# Fitting a nanobody to a Pseudomonas winged helix-turn-helix protein

Picture a surface where beta strands, carrying a mix of hydrophobic and polar side chains, lie beside a proline-containing loop and helices dotted with charges. That was the patch our binder covered on its target, a winged helix-turn-helix domain-containing protein from Pseudomonas.

Here is the target sequence, which may be one domain of the protein: MNKKKADQTANHNHSPCHSTSAFAQRARILERLREGPADTLSLRCDLSVLMPAPRVLELKQRGFDIETHRISTIDENGTVHHGVALYVLREVAK

And here is the starting binder, a nanobody of 124 residues: QWQLVESGGGLVQAGGSLRLSCTASGRTLIAAVMGWYRQTAGNEREWVAYIFIDGSTVYADSVKGRFTISRDNAKNTVYLQMNSLKPEDTAVYYCAAASTSGAGGLTRRGWESWGQGTPVTVSS

Computed backbone of the complex, before any changes:
């Protein structure tokens, strides 16, 4: 059985690559929000979603009940950010 | 690092109230995001409520309107006021603290310190 030779695409190596498609980004956001609230900074940094607000809007258009809250957060350099979006996926009524 | 100690758990009748406390030592809570989680037998820990550095709060749907998270920075303490308790609220309750919400997210791995837990039993 021939194992396909992995090409040296690792020469693109930086932080683990993510699919850039809007579909893949929406899927990552949705999976994360099922675990609890997430702010826009963490979506950019942890999920590699460059523009979280358009992706969240698209999820709302697809029928997901996502609330947006505004919070203050501290980044890794100690800088406080005000008015940061926090997204909360609400449970579907049974 | 924060050393977090929960208190206030116990046995209560359905419809009753309890107030949980989480007191930190070693580090101030002023710039911390604080959360409450709970764990029932056979399940993973689930988020209950968060409080952010600006006082903003968010709640899980199952507790919204019944539970209130608050903080007293002078006492280095976070509270969870639990009203209208139901048998389904029976769990071990944990507080958690993190210095940043953005970089680590609000996941199990993103929390820097956890308390040892305080059991709450709601009898019918």
């Amino acid at each position: 059985m021939n194992k396909k030779k992995a090409d040296q695409t690792a020469n693109h190596n930086h932080s683990p690559c993510h699919s850039t498609s809007a579909f893949a980004q929406r899927a990552r956001i949705l999976e994360r929000l099922r675990e609890g609230p997430a702010d826009t900074l963490s979506l950019r940094c942890d999920l590699s979603v460059l523009m979280p607000a358009p992706r969240v809007l698209e999820l709302k258009q697809r029928g997901f009940d996502i609330e947006t809250h505004r919070i203050s957060t501290i980044d890794e350099n100690g800088t406080v950010h005000h008015g940061v979006a926090l997204y909360v996926l609400r449970e579907v009524a049974k | 690092q924060w050393q977090l100690v929960e208190s206030g758990g116990g046995l209560v009748q359905a419809g009753g109230s309890l107030r949980l406390s989480c007191t930190a030592s070693g580090r101030t809570l002023i710039a911390a995001v604080m959360g409450w989680y709970r764990q029932t037998a056979g399940n993973e820990r689930e988020w209950v409520a968060y409080i952010f550095i600006d006082g903003s709060t968010v709640y899980a749907d199952s507790v919204k309107g019944r539970f209130t998270i608050s903080r007293d920075n002078a006492k280095n303490t976070v509270y969870l006021q639990m009203n209208s308790l139901k048998p389904e609220d029976t769990a071990v309750y944990y507080c958690a603290a993190a210095s940043t919400s953005g970089a680590g997210g609000l996941t199990r791995r993103g929390w820097e310190s956890w308390g040892q837990g305080t059991p709450v039993t709601v009898s019918s």

Structures and binding effects alike were predicted from computer-built interfaces, not measured. A script chose the changes and made each mutant from the best design so far, which I'll call the baseline.

At the outset, the binder's second binding loop, CDR2, lay against the target's strands. The binder's framework rested Trp47 on target Gly36 and Pro37, and formed salt bridges from Asp61 to target Arg90 and from Lys64 to target Glu67. The third loop, CDR3, reached both the strands and the helical region.

## CDR3 at target Asp46 and Thr73

We began in CDR3 with p.Gly104Arg, and predicted engagement of the target intensified. The glycine had only grazed Asp46, on a target helix, whereas the arginine made a backbone hydrogen bond to it. A positive side chain plausibly suited this acidic neighborhood, although no salt bridge appeared. Binder Thr100 lost its packing against target Ile74, and binder Leu106 its backbone hydrogen bond to target Arg32. Even so, this mutant became the baseline.

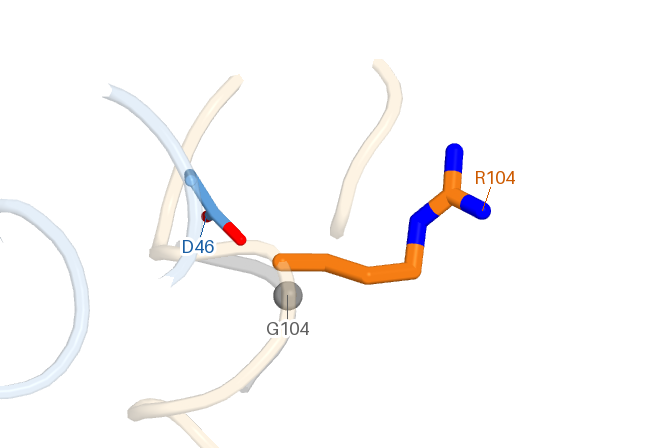
Here is p.Gly104Arg beside target Asp46, with the old residue in gray, the new one in orange and the target's residues in blue. Only one of the repeated predictions is pictured each time, with dashes for its possible hydrogen bonds; the text follows the consensus of the predictions, so the two can differ.

What p.Ser101Thr produced, in the same loop, was tighter predicted binding. Serine had hydrogen-bonded to target Asp39 and Thr73. Threonine kept those bonds, added a backbone hydrogen bond to Thr73 and nestled against it. It offers the same hydroxyl plus a methyl group, which may have filled space and steadied the loop. This change was carried forward too.

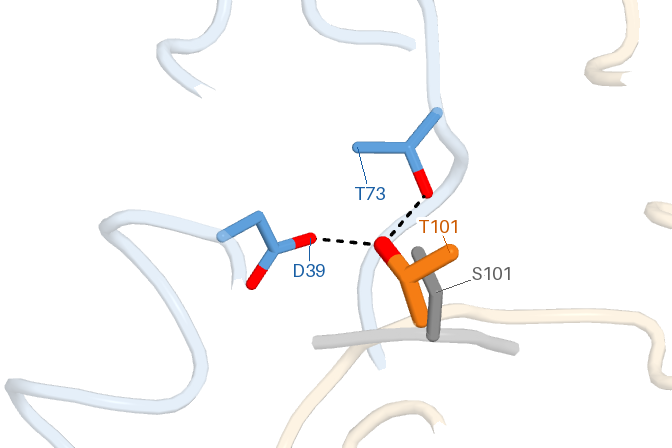
The p.Ser101Thr change is shown with target Asp39 and Thr73.

## Around target Pro37 and the helices

Compared with that baseline, the binder carrying p.Tyr50Trp in CDR2 showed a loss of predicted affinity. Either ring lay against Pro37 in a target loop. With tryptophan, however, binder Asp54 came away from target Ile71, and binder Thr101 lost its packing and backbone hydrogen bond with target Thr73. The larger ring may have unsettled the fit along the strand, and Tyr50 stayed.

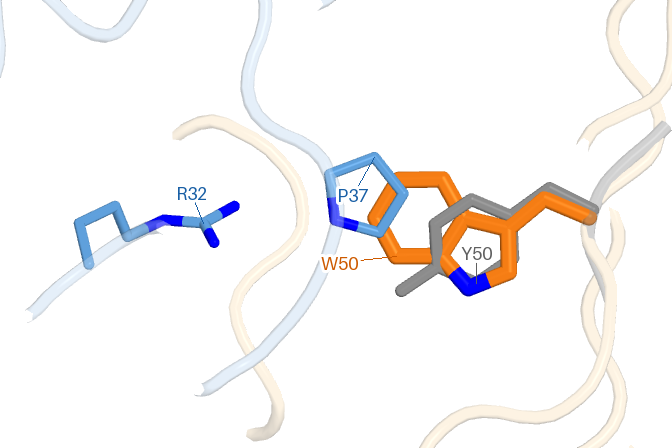
Target Arg32 and Pro37 accompany p.Tyr50Trp in this view.

With p.Arg104Lys in CDR3, modelled engagement of the target persisted about unchanged. Lysine made the same backbone hydrogen bond to target Asp46. Both side chains are long, flexible and positive, so arginine's particular head group seemed dispensable. The baseline kept Arg104.

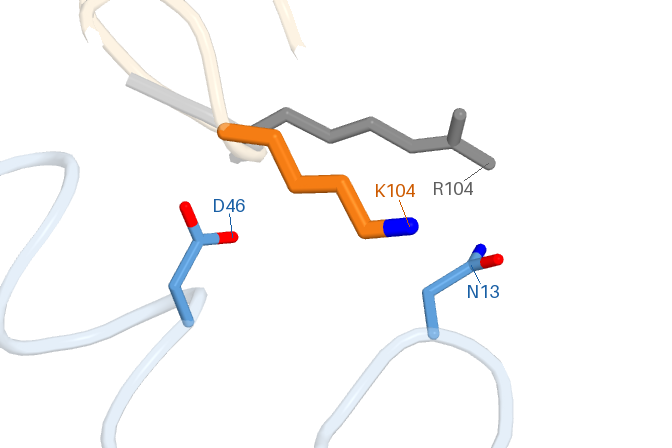
Here we see p.Arg104Lys with target Asn13 and Asp46.

The CDR3 change p.Leu106Phe produced far weaker computed binding. Leucine had only brushed target Arg32, Pro37 and Leu86, and phenylalanine still brushed the first two. Elsewhere, the backbone hydrogen bonds from binder Thr101 to target Thr73 and from binder Arg104 to target Asp46 disappeared, as did the packing of binder Ala103 against target Glu76. Perhaps the loop could not house a rigid ring without rearranging.

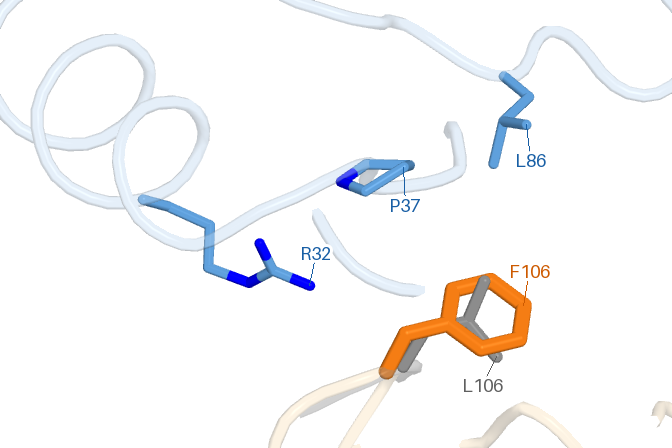
This close-up shows p.Leu106Phe with target Arg32, Pro37 and Leu86.

Against the baseline, the binder carrying p.Leu106Asp showed a large loss of predicted affinity. This mutant could not be placed reliably on the target, so I have no new contacts to compare with leucine's light ones. A charge may have been costly near the hydrophobic target residues Pro37 and Leu86, but that is conjecture.

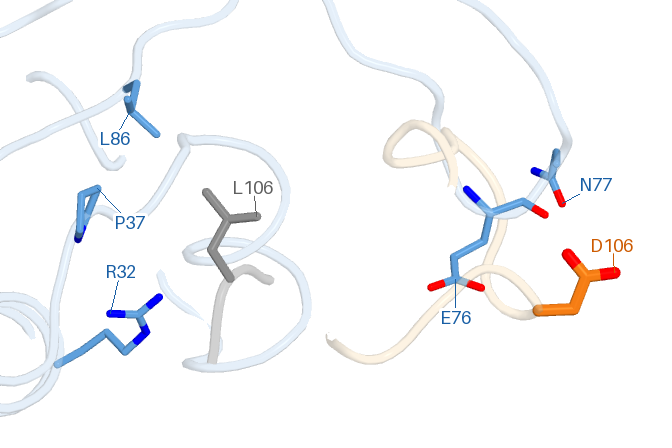
The p.Leu106Asp mutant is laid onto the baseline's pose, with target Arg32, Pro37, Glu76, Asn77 and Leu86.

One step along CDR3 came p.Thr107Asp, and predicted engagement waned. Threonine had rested against Arg32 on a target helix. You might expect aspartate to pair with that arginine, but it hardly made contact. Packing also vanished between binder Asp54, Thr101 and Ala103 and target Ile71, Thr73 and Glu76, respectively. Nearby target Glu35 may have made another negative charge unwelcome.

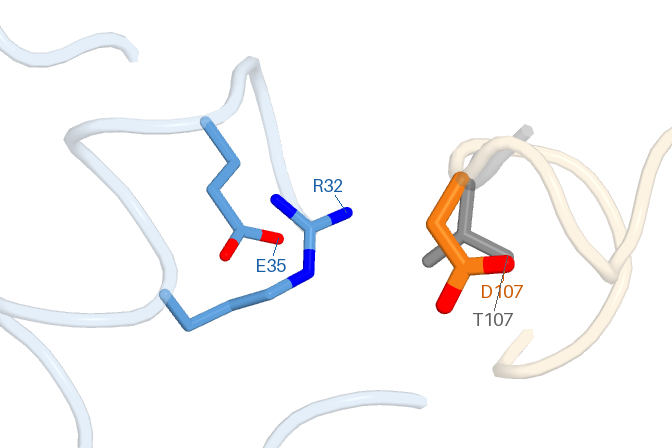
The p.Thr107Asp change appears with target Arg32 and Glu35.

What p.Ala103Glu produced, still in CDR3, was much weaker modelled binding. Alanine had sat against target Glu76, while glutamate gave that up and merely skimmed target Asp46. Binder Arg104 lost its backbone hydrogen bond to that aspartate, and binder Thr101 its packing against target Thr73. Repulsion is a reasonable inference, since the change put an acid among acids.

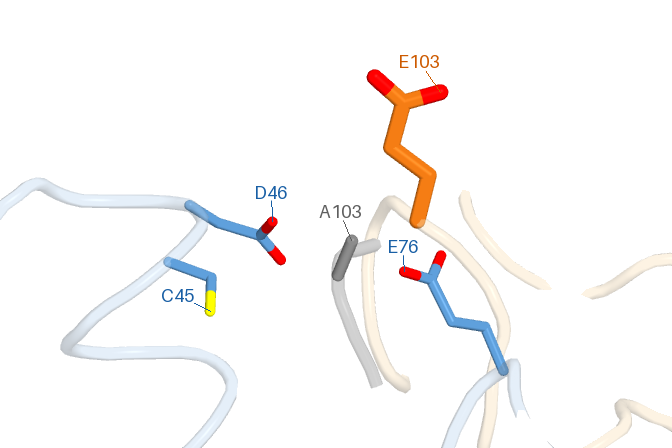
Target Cys45, Asp46 and Glu76 are drawn around p.Ala103Glu.

## CDR2 on the strands, with CDR3 alongside

Relative to the baseline, the binder carrying p.Ile53Gln in CDR2 showed a steep drop in predicted affinity. Isoleucine had lain along the target strand at Ser72, Thr73 and Ile74, but glutamine kept only glancing contact with Ser72 and Ile74. Next door, binder Asp54 lost a hydrogen bond to target Ser72 and its packing against target Ile71, while binder Ala103 left target Glu76. The branched hydrophobic side chain probably helped seat this part of CDR2.

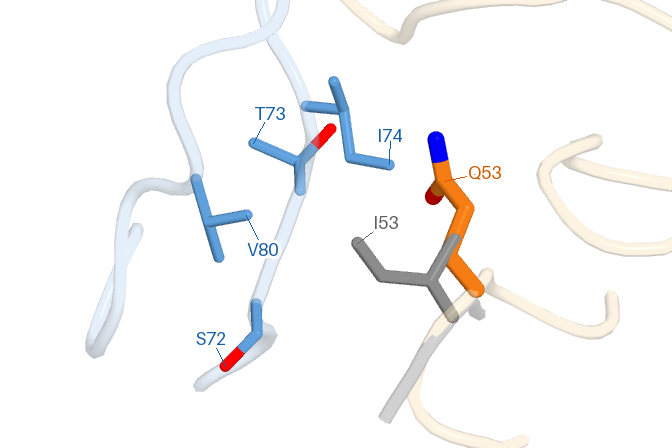
Here is p.Ile53Gln with target Ser72, Thr73, Ile74 and Val80.

Back in CDR3, computed engagement by the p.Leu106Lys mutant waned sharply. In place of leucine's faint contacts, lysine made a backbone hydrogen bond to target Arg32. But the binder shifted, its Ile53 coming off target Ser72 and Thr73 and its Thr101 losing the hydrogen bond to target Asp39. An aromatic, an acid and a base had now all fared much worse, suggesting that leucine's shape and nonpolar character supported the loop in ways its target contacts didn't reveal.

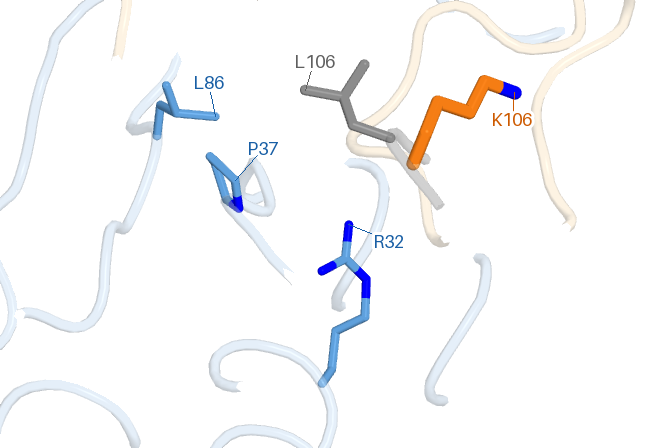
This view shows p.Leu106Lys with target Arg32, Pro37 and Leu86.

The CDR2 change p.Phe52Leu produced far weaker predicted binding. Phenylalanine had spanned the target strand residues Ile71 and Leu86, and leucine reached only Ile71. Binder Val58 also lost target Leu86, and binder Asp54 lost its packing against target Ile71 and a hydrogen bond to target Ser72. A new salt bridge from binder Arg104 to target Asp46 did not compensate. This hydrophobic patch apparently needed the breadth of the ring.

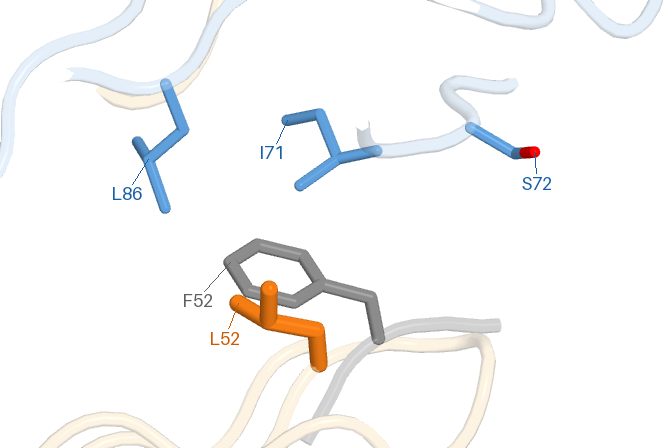
Target Ile71, Ser72 and Leu86 are shown with p.Phe52Leu.

Compared with the baseline, the binder carrying p.Ser56Phe, also in CDR2, showed a loss of modelled affinity. Serine had scarcely reached target Arg70 and Ile71, whereas phenylalanine settled onto target His69, Ile71 and Leu86. Those surfaces already had partners, though. Binder Asp54 gave up Ile71, and binder Val58 traded His69 and Leu86 for target Val88. The new ring seems to have gained its contacts by displacing its neighbors.

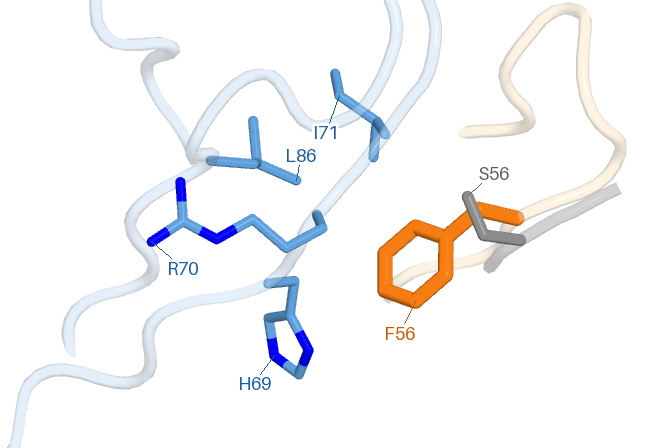
Here we see p.Ser56Phe with target His69, Arg70, Ile71 and Leu86.

With p.Arg104Asn in CDR3, predicted engagement fell a long way. The backbone hydrogen bond to target Asp46 was gone, and the binder adopted a different pose in which asparagine just grazed target Thr73. A short, neutral side chain may have failed to hold the loop near the acidic helix, though so broad a rearrangement makes any local explanation tentative.

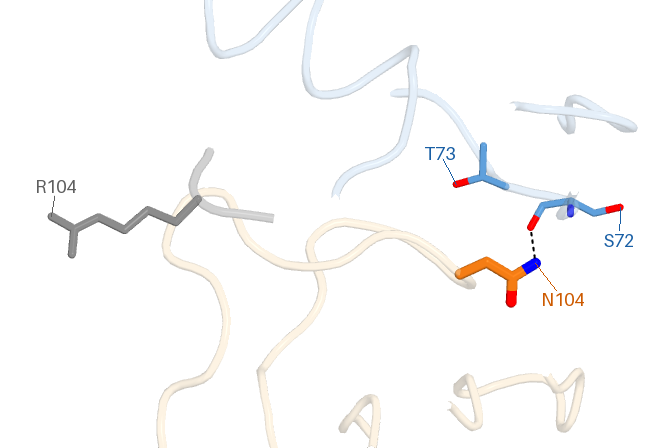
For p.Arg104Asn, the old binder is laid onto the new pose, with target Ser72 and Thr73.

What p.Val58Asn produced in CDR2 was much weaker computed binding. Valine had leaned on target His69 and Leu86, and asparagine exchanged that packing for a hydrogen bond to His69. Binder Asp54 left target Ile71, and hydrogen bonds were lost from binder Thr100 to the backbone of target Ile74 and from binder Thr101 to target Asp39. A polar contact was apparently a poor substitute for covering this nonpolar surface.

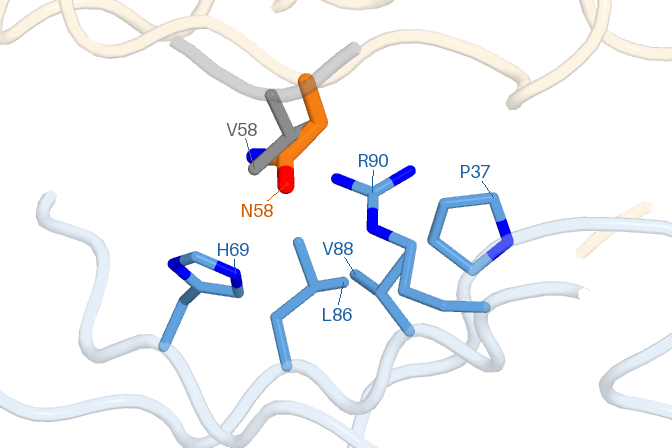
The p.Val58Asn change is drawn with target Pro37, His69, Leu86, Val88 and Arg90.

Set against the baseline, the binder carrying p.Ile53His showed a loss of predicted affinity. Histidine kept isoleucine's packing against target Ser72 and Ile74, but not Thr73. Binder Thr101 lost its hydrogen bond to target Asp39 and its backbone bond to target Thr73, and binder Ala103 left target Glu76, although binder Leu106 regained its backbone bond to target Arg32. The setback was smaller than with glutamine, perhaps because the ring preserved more of the fit along the strand.

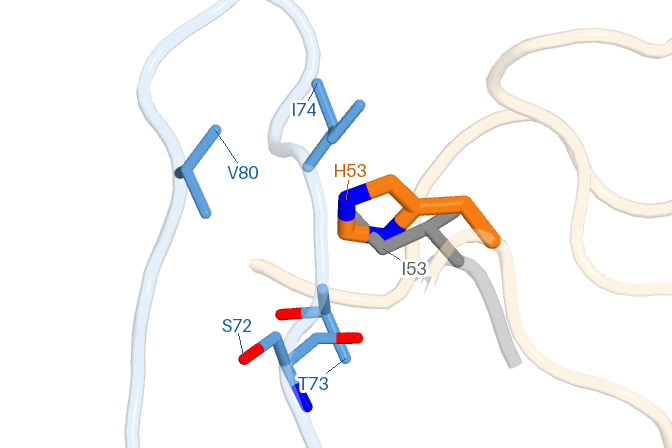
This close-up shows p.Ile53His with target Ser72, Thr73, Ile74 and Val80.

## CDR3 between helix and strand

Modelled engagement of the target by the p.Arg104Trp mutant waned. Where arginine had made a backbone hydrogen bond to target Asp46, tryptophan made only slight contact. Binder Ala103 and Arg108 also lost their packing against target Glu76 and Glu35, respectively. Taken with glycine, lysine and asparagine, this suggested that the position benefited from a flexible positive side chain, which bulk alone could not replace.

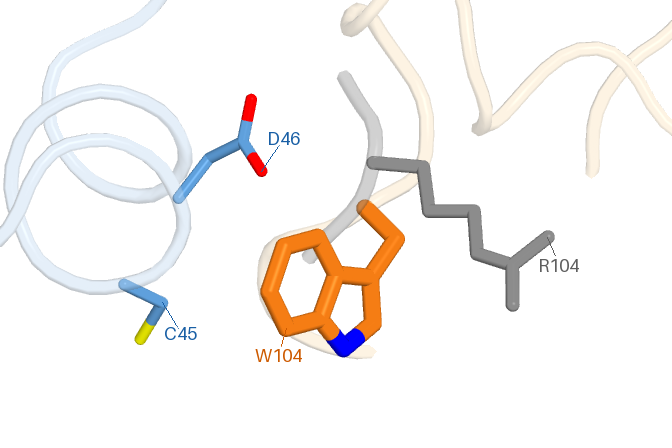
Target Cys45 and Asp46 appear beside p.Arg104Trp.

What p.Gly102Ile produced in CDR3 was tighter predicted binding. Glycine had only skirted target Ser42, Asp46 and Glu76. Isoleucine fitted against Leu41 and Cys45 on a target helix and Thr73 and Asp75 on a target strand. Filling that space with a hydrophobic side chain presumably outweighed the lost contact between binder Ala103 and target Glu76, and the change was kept.

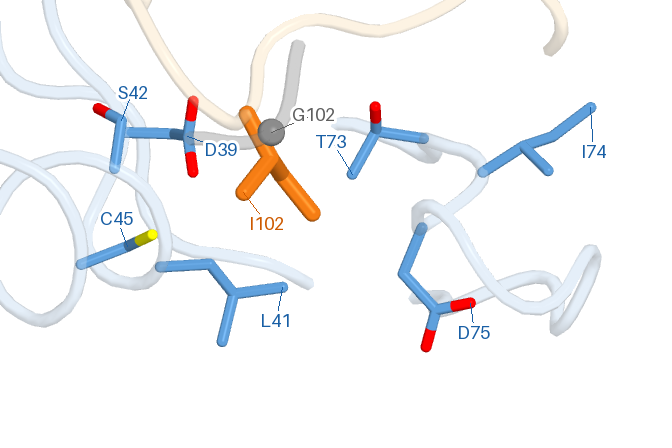
Here is p.Gly102Ile among target Asp39, Leu41, Ser42, Cys45, Thr73, Ile74 and Asp75.

## The whole interface

The best design overall carried p.Ser101Thr/p.Gly102Ile/p.Gly104Arg. It was predicted to bind far better than the start, and its interface was modelled with confidence.

Its sequence was: QWQLVESGGGLVQAGGSLRLSCTASGRTLIAAVMGWYRQTAGNEREWVAYIFIDGSTVYADSVKGRFTISRDNAKNTVYLQMNSLKPEDTAVYYCAAASTTIARGLTRRGWESWGQGTPVTVSS

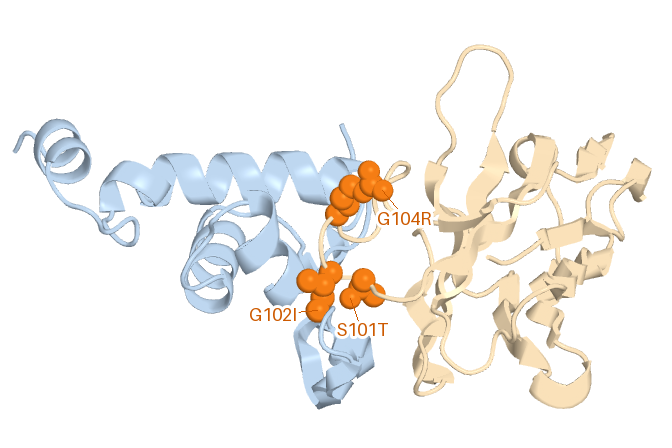
The whole final complex shows the target in pale blue and the binder in pale orange, with the side chains that differ from the start as orange spheres.

So what did this target want from a binder? On its strands, the predictions favored a closely fitted CDR2: aromatic Phe52 across target Ile71 and Leu86, branched hydrophobic Ile53 and Val58, and Asp54 hydrogen-bonded to target Ser72. Binder Tyr50 and Trp47 covered target Pro37. The salt bridges from binder Asp61, Lys64 and Arg108 were also present, though those positions, like Trp47 and Asp54, were never varied.

In CDR3, the predictions favored threonine at 101 for hydrogen bonding and packing together, isoleucine at 102 between helix and strand, and arginine or lysine at 104 near target Asp46. They also favored keeping binder Leu106, however lightly it touched.

They argued against acids at binder positions 103, 106 and 107, polar replacements at 53 and 58, losing the ring at 52, and extra aromatic bulk at 50, 56, 104 and 106. Above all, they favored adding contacts where there was room while leaving the fit along the target's strands intact.